The target was an acyl-CoA thioester hydrolase from Kurthia, or possibly one domain of it.

Target sequence: MLPAYIEDVQTWLADFYYFEDIKVRFCETDLFGHMNNTVPFIYFEQVRTAYMENSGLMAQELEPGVFGVPVMANLHCDYVQQAYYNDVLKVGVKIARIGRSSIDMHYVALKGQEIIFTGTSTVVQMNKNTGKSIAFNNEQLESLTGTVK

Starting binder, a 94-residue minibinder: MSETVREAIERIIETMRRAASEQGYTATVLSIEQNDDDLFELVLALRSPSDVFTASFYILDKGDGVRVYVPVHAGEEGAKVAEAARELVAELNQ

This is the structural model for those sequences.
């Protein structure tokens, strides 16, 4: 049983193109070798950070006097199967939806072809000084989508 | 939805169905959504007997025209369909 944000697993999985192999460490497991339920958020952060560096969404000056910062509005994990000490998971991240000042990101962790857990997050571009959201400019939209100008 | 955005959506669907068919793919509309006041999203699933991927068209309403963006990632089999999507976007943005 998969969460509601996965309407068609085949197309949903096909859109992931960025993955990192992450080996489950002993310190990330409980007494019986099961991965702790907070660990997926650490893996999401790892792949999200690397992905965002390549997508150009970072803390930056957008124009003189206007400094944008990416802010996590939420982070969510759905646990599908257990993961164990020494499992090697392929953890993927993608942009699932682009708004004018926010993006929804989806995550998947695979062991072989099996889904172990999934997740979502929302990142909002915020004005560092005013705390209000800032719309993505054309350069940012091109970078986020990989669209050639 | 403005007529400008509706026309862009219709043109994308027609063009992509034709381009996909030429490469053995079927293009199916998964969704058409308004993500913000001026930003619309059209998601197409591209399917063949051996492959599947999506093309997500983001359509920004500029009033007298549109600006379109298409994040699409395809393997070797779907590369020509993905390139057709990018070429269409370039034409729409002229």
């Amino acid at each position: 049983m998969l969460p509601a944000y996965i309407e068609d697993v085949q197309t949903w999985l096909a859109d992931f193109y960025y993955f990192e192999d992450i080996k489950v460490r002993f310190c990330e497991t409980d007494l019986f070798g099961h991965m702790n339920n907070t660990v997926p958020f650490i893996y999401f952060e790892q792949v999200r950070t690397a992905y965002m560096e390549n997508s150009g969404l970072m803390a930056q000056e957008l124009e003189p006097g206007v400094f944008g910062v990416p802010v996590m509005a939420n982070l969510h994990c759905d646990y599908v199967q257990q993961a164990y000490y020494n499992d090697v998971l392929k953890v993927g991240v993608k942009i699932a939806r682009i708004g004018r000042s926010s993006i929804d990101m989806h995550y998947v962790a695979l062991k072989g072809q099996e889904i172990i857990f999934t997740g979502t997050s929302t990142v909002v571009q915020m004005n560092k000084n005013t705390g209000k959201s800032i719309a993505f400019n054309n350069e940012q939209l091109e970078s986020l989508t990989g669209t050639v100008k | 939805m403005s007529e400008t955005v509706r026309e862009a959506i219709e043109r994308i669907i027609e063009t992509m169905r034709r381009a996909a068919s030429e490469q053995g793919y079927t293009a199916t509309v998964l969704s058409i959504e308004q993500n913000d006041d001026d930003l619309f999203e059209l998601v197409l699933a591209l399917r063949s007997p051996s492959d599947v991927f999506t093309a997500s068209f983001y359509i920004l309403d500029k009033g007298d025209g549109v600006r379109v963006y298409v994040p699409v990632h395809a393997g070797e089999e779907g590369a020509k369909v993905a390139e057709a999507a990018r070429e269409l976007v370039a034409e729409l943005n002229q």

The site on the target took in a helical stretch and its flanking loops from Asp8 to Tyr17, a strand and loop from Ile95 to Arg100, and a helix and tail from Asn138 to Thr147. The binder met it mainly with a four-stranded sheet. All structures and outcomes here were computed rather than measured, so every statement about binding is a prediction. Each design put one mutation into the working design, the best so far, and was compared with it.

L60F changed a leucine in the binder's third strand that lay against the target's Arg100. The design scored below the working design. Phe60 touched target Leu141 instead, while binder Leu39 lost Arg100 and binder Tyr58 lost its hydrogen bond to the backbone of target Ile98. The larger ring probably disturbed its neighbours.

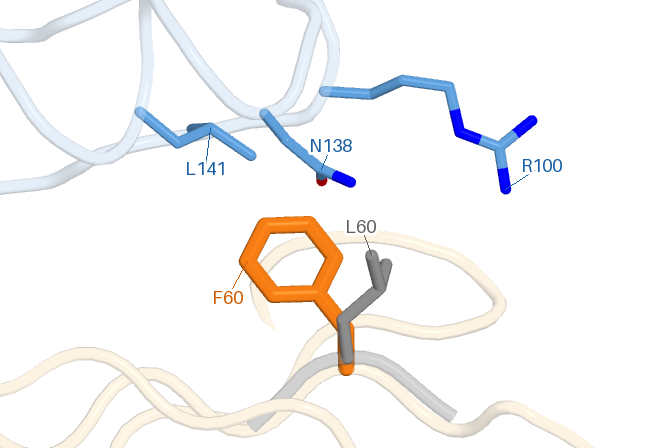
L60F with target Arg100, Asn138 and Leu141, showing the old side chain in gray, the new one in orange and target residues in blue. In every panel, a dashed line is a polar contact in that particular model; only those that persist from model to model count as bonds in the text.

E33D shortened a first-strand glutamate that only grazed target Arg97. The mutation was predicted to be neutral. Asp33 had no stable contact with the target, suggesting that the original one had contributed little.

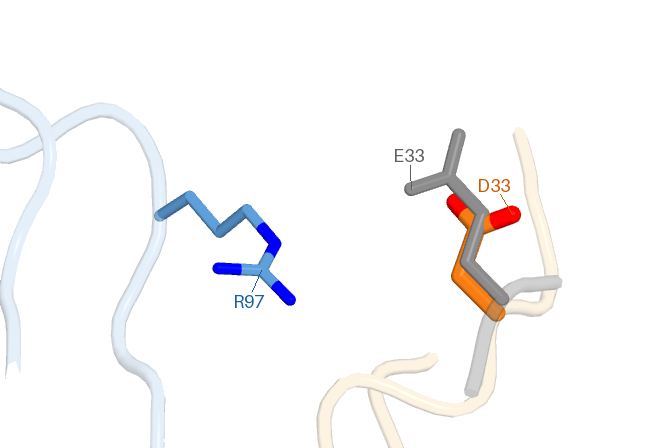
E33D beside target Arg97.

In the second strand, R47N replaced an arginine that formed a salt bridge with target Asp8 and a hydrogen bond with target Gln10. Predicted affinity was lower. Asn47 kept neither contact, probably because it lacked both the positive charge and the reach.

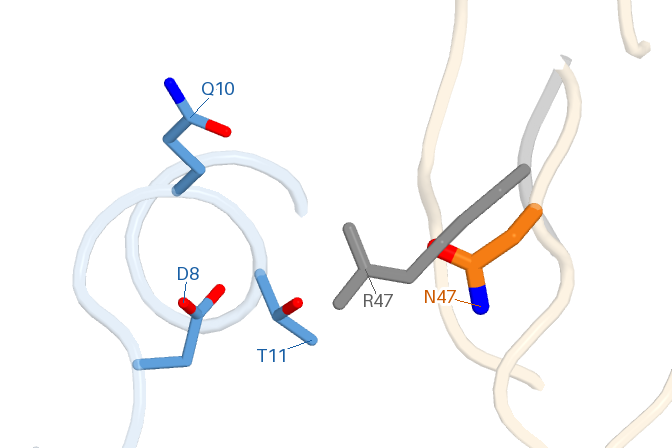
R47N with target Asp8, Gln10 and Thr11.

Q34R put a positive charge in the first strand, where glutamine had brushed target Arg97. The modelled interaction was essentially unchanged. Arg34 was just as marginal a neighbour, perhaps too far away for the like charges to matter.

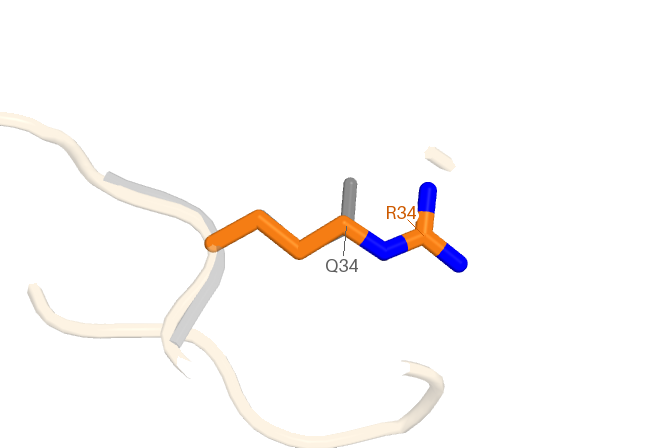
Close-up of Q34R, with no target residue near enough to be drawn.

F53L exchanged a third-strand phenylalanine that made only glancing contact with target Ala14. It was predicted to be deleterious. Leu53 still skimmed Ala14, but binder Thr54 no longer packed against target Asp15, nor binder Leu60 against target Arg100. Since side chains alternate sides along a strand, Phe53 may have pointed into the binder's core and supported the sheet from behind.

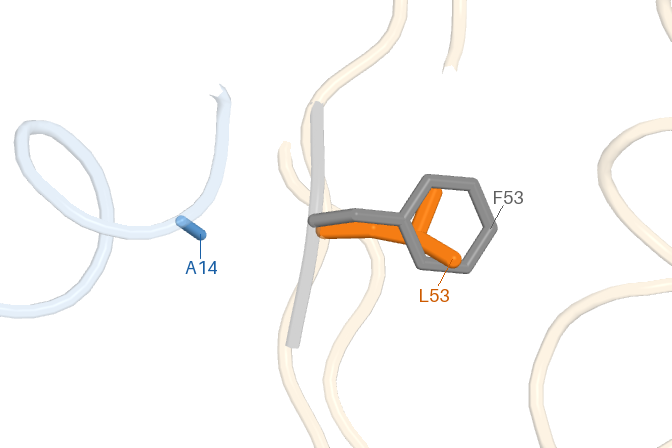
F53L beside target Ala14.

F53V placed valine at the same position, on the fringe of target Ala14. This design scored far below the working design, and the model could not place it reliably on the target. A still smaller side chain doing more harm fitted the idea that the sheet needed bulk here.

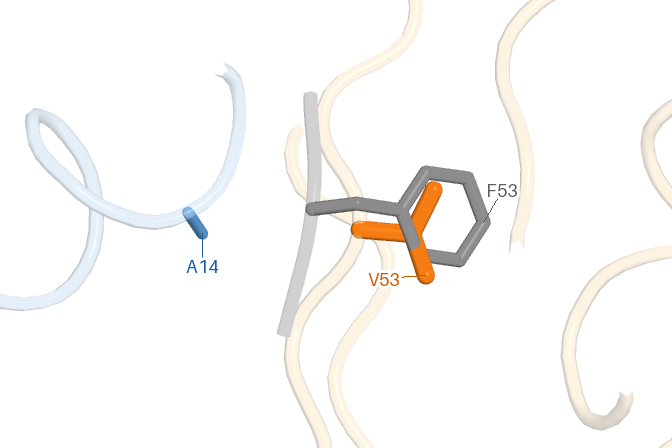
F53V beside target Ala14.

At the end of the first strand, D36Y replaced an aspartate that rested against target Arg100 and hydrogen-bonded to its backbone. Predicted affinity was much lower. No trustworthy binding arrangement emerged, so the cause was uncertain, but a bulky, uncharged ring may have fitted poorly against this tight, positively charged loop.

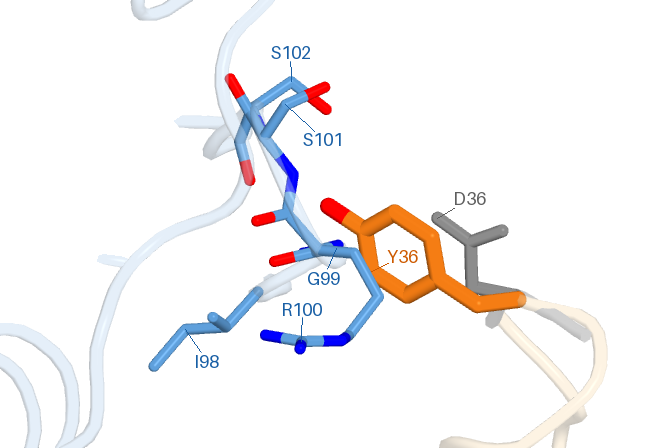
D36Y, laid onto the earlier design's pose, with target Ile98, Gly99, Arg100, Ser101 and Ser102.

E41K reversed the charge of a second-strand glutamate that lay at the edge of contact with target Ala96 and Arg97. The design scored about level with the working design and was not kept. Lys41 formed a hydrogen bond to the backbone of Ala96, whose benefit may have been offset by the cost of burying a charge or of approaching Arg97.

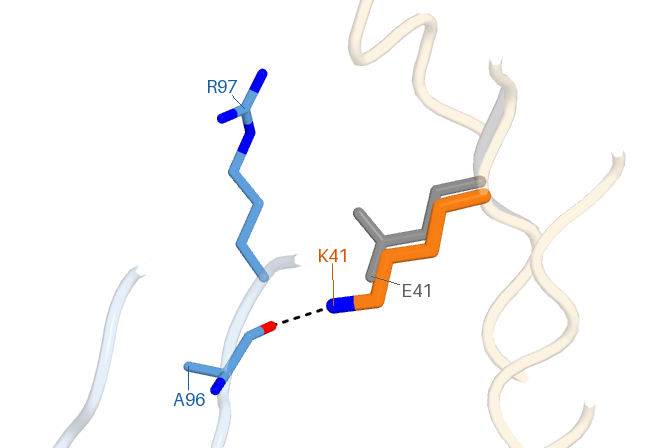
E41K with target Ala96 and Arg97.

R47W swapped the binder arginine that engaged target Asp8 and Gln10 for a large aromatic residue. The modelled interaction got weaker. Trp47 found no lasting contact. As with asparagine, the salt bridge and hydrogen bond were gone, which suggested that size could not substitute for a long, positive side chain.

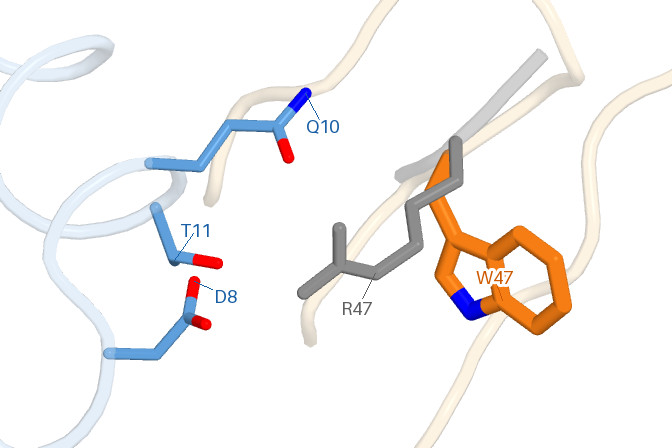
R47W with target Asp8, Gln10 and Thr11.

E33A removed the binder's carboxylate that had grazed target Arg97. Predicted affinity stayed about the same. Ala33 held no contact with the target, although binder Val52 picked up target Thr11. With both aspartate and alanine tolerated, position 33 appeared to matter little.

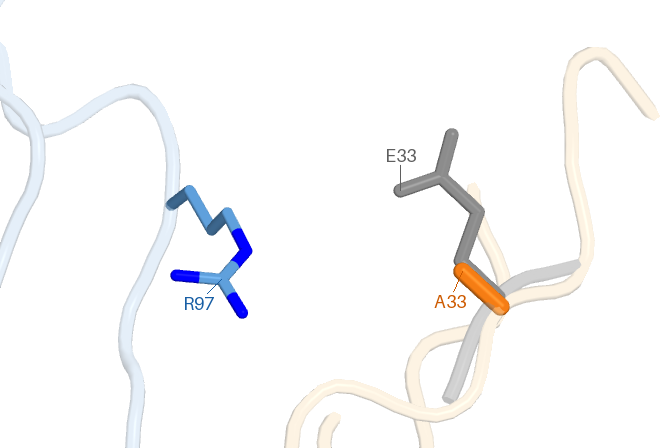
E33A beside target Arg97.

D38T altered a loop aspartate that lay against target Arg100 and formed a salt bridge with it. The mutation was predicted to be deleterious. Thr38 did not stay in touch with the target, most likely because a neutral side chain could not hold the arginine as the carboxylate had.

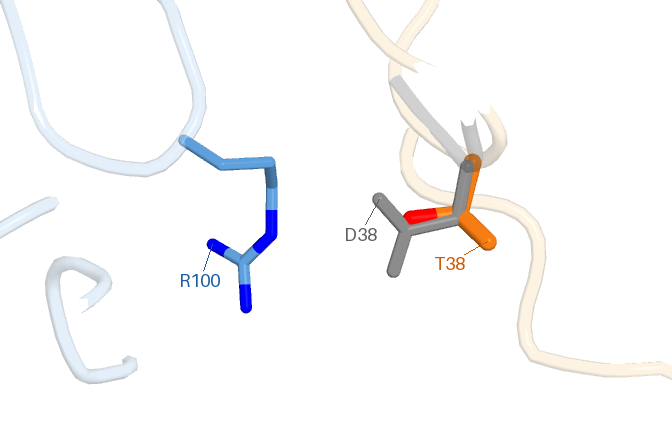
D38T beside target Arg100.

S56H enlarged a third-strand serine that had no consistent contact with the target. The design scored above the working design and took its place, so later designs carried His56. The histidine formed a hydrogen bond with target Asp15, which binder Thr54 also engaged in the starting design. Its ring could apparently span a gap that serine was too short to cross.

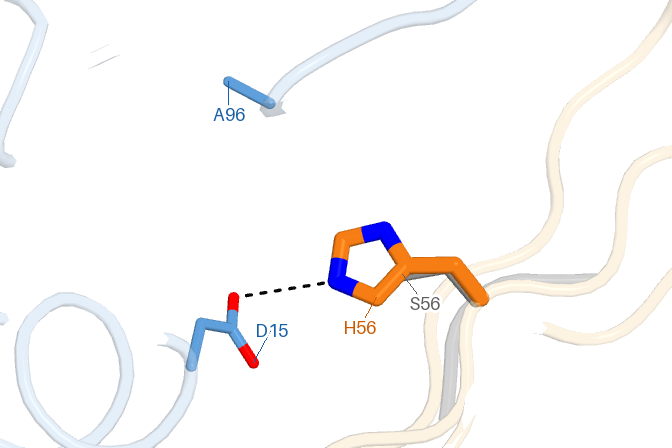
S56H with target Asp15 and Ala96.

In the binder's second helix, V89L lengthened a valine that just reached target Thr147. Predicted affinity was lower. Leu89 had no steady contact of its own. Binder Tyr58 gained target Thr145, but binder Pro71 lost it, and binder His73 lost a hydrogen bond to target Tyr17. The leucine may have nudged the sheet from behind.

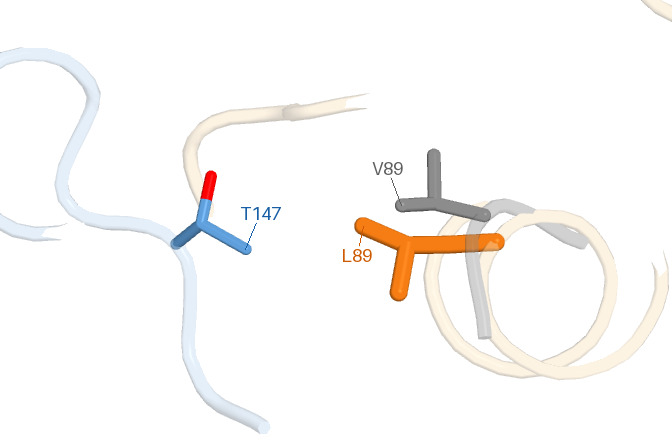
V89L beside target Thr147.

P71M replaced a fourth-strand proline that sat against target Thr145. The modelled interaction got much stronger, and this became the working design, carrying both His56 and Met71. The methionine kept Thr145 and also reached target Ile95. Elsewhere, binder Tyr58 gained Thr145 and binder Arg47 regained its hydrogen bond to target Gln10, while binder Asp36 lost its bond to the backbone of target Arg100. A long, flexible, nonpolar side chain probably filled space that proline had left empty, and removing proline may also have let the strand settle better.

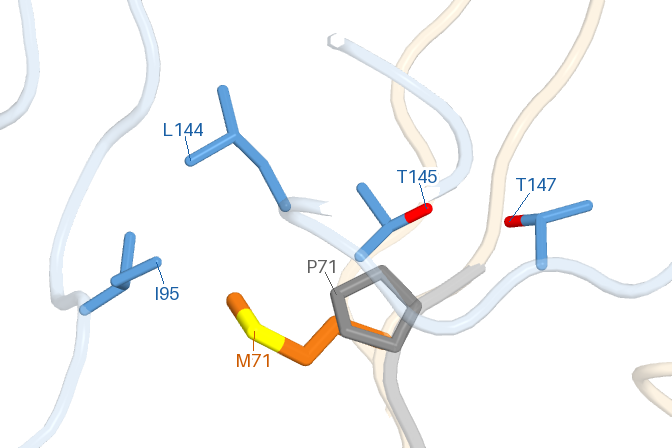
P71M with target Ile95, Leu144, Thr145 and Thr147.

Y58R changed the third-strand tyrosine that packed against target Ile98 and Thr145 and hydrogen-bonded to the backbone of Ile98. It was predicted to be strongly deleterious, and the binder's position on the target became uncertain. Arginine probably could not reproduce the ring's fit, and it brought a charge to a largely nonpolar spot.

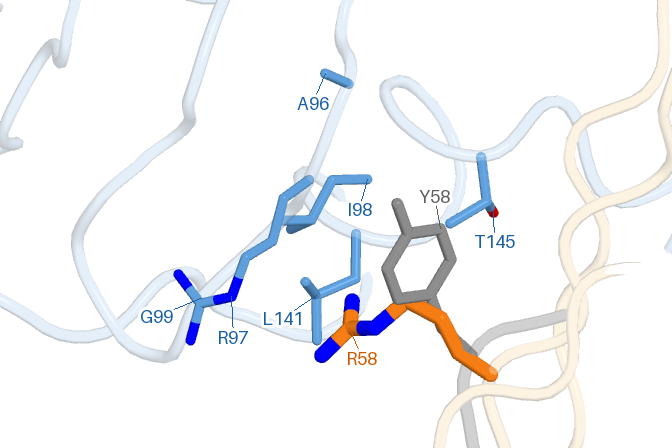
Y58R with target Ala96, Arg97, Ile98, Gly99, Leu141 and Thr145.

K62M removed the charge from a loop lysine that lightly touched target Asn138. The modelled interaction was neither clearly stronger nor weaker, and the working design stayed as it was. Met62 made no persistent contact, consistent with a position at the rim of the interface.

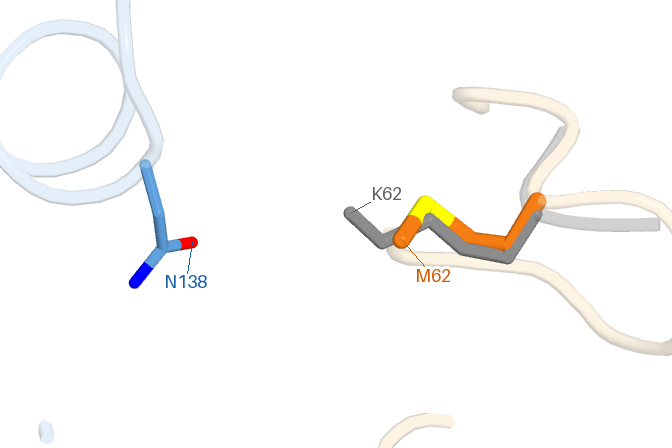
K62M beside target Asn138.

Y58S put a small side chain in place of the binder tyrosine that engaged target Ile98 and Thr145. The design scored far below the working design. Ser58 scarcely reached Ile98, while binder Leu30 lost target Thr11 and binder Tyr69 lost target Thr147. Serine kept a hydroxyl but lacked the ring to position it. Together with the arginine result, this suggested that the site needed tyrosine's combination of flat packing surface and well-placed hydrogen bond.

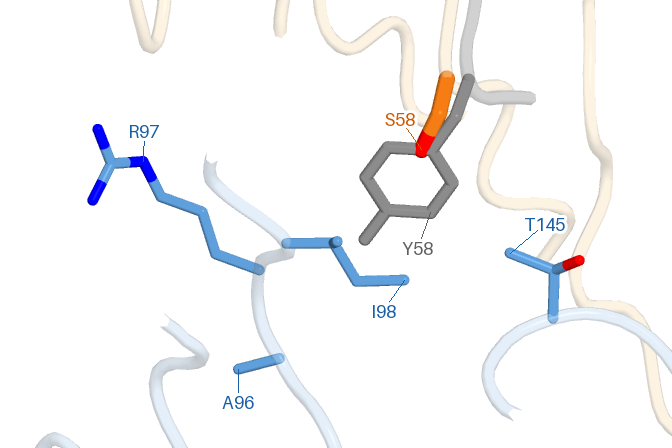
Y58S with target Ala96, Arg97, Ile98 and Thr145.

The best design overall carried S56H and P71M. It scored far above the starting design, and its interface was predicted with confidence.

Final sequence: MSETVREAIERIIETMRRAASEQGYTATVLSIEQNDDDLFELVLALRSPSDVFTAHFYILDKGDGVRVYVMVHAGEEGAKVAEAARELVAELNQ

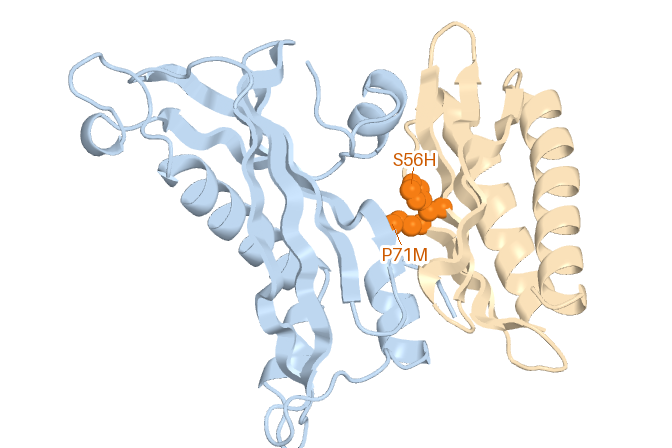
The final complex, with the target in pale blue, the binder in pale orange and the side chains that differ from the start as orange spheres.

Against this target, the predictions favored a sheet with a well-filled nonpolar centre. That meant tyrosine at binder position 58 against target Ile98 and Thr145, a long hydrophobic residue such as methionine at 71 reaching target Ile95, and leucine rather than phenylalanine at 60. Around this centre they favored polar partners matched to the target's charges: binder Arg47 for Asp8, His56 beside Thr54 for Asp15, and Asp36 and Asp38 for Arg100. Binder Asn35 against target Arg97 and Ile98, Arg67 against target Glu142, and Tyr69 along the target's Asn138 to Thr147 stretch also lined the modelled interface, but were not varied.

The predictions disfavored replacing Tyr58 with a small or charged residue, removing the salt bridges at binder positions 38 and 47, and putting a large ring at 36. They also disfavored shrinking Phe53 or enlarging Val89, which hardly touched the target but probably supported the binding face. The mutations tried at binder positions 33, 34, 41 and 62 made little predicted difference, even when one added a hydrogen bond.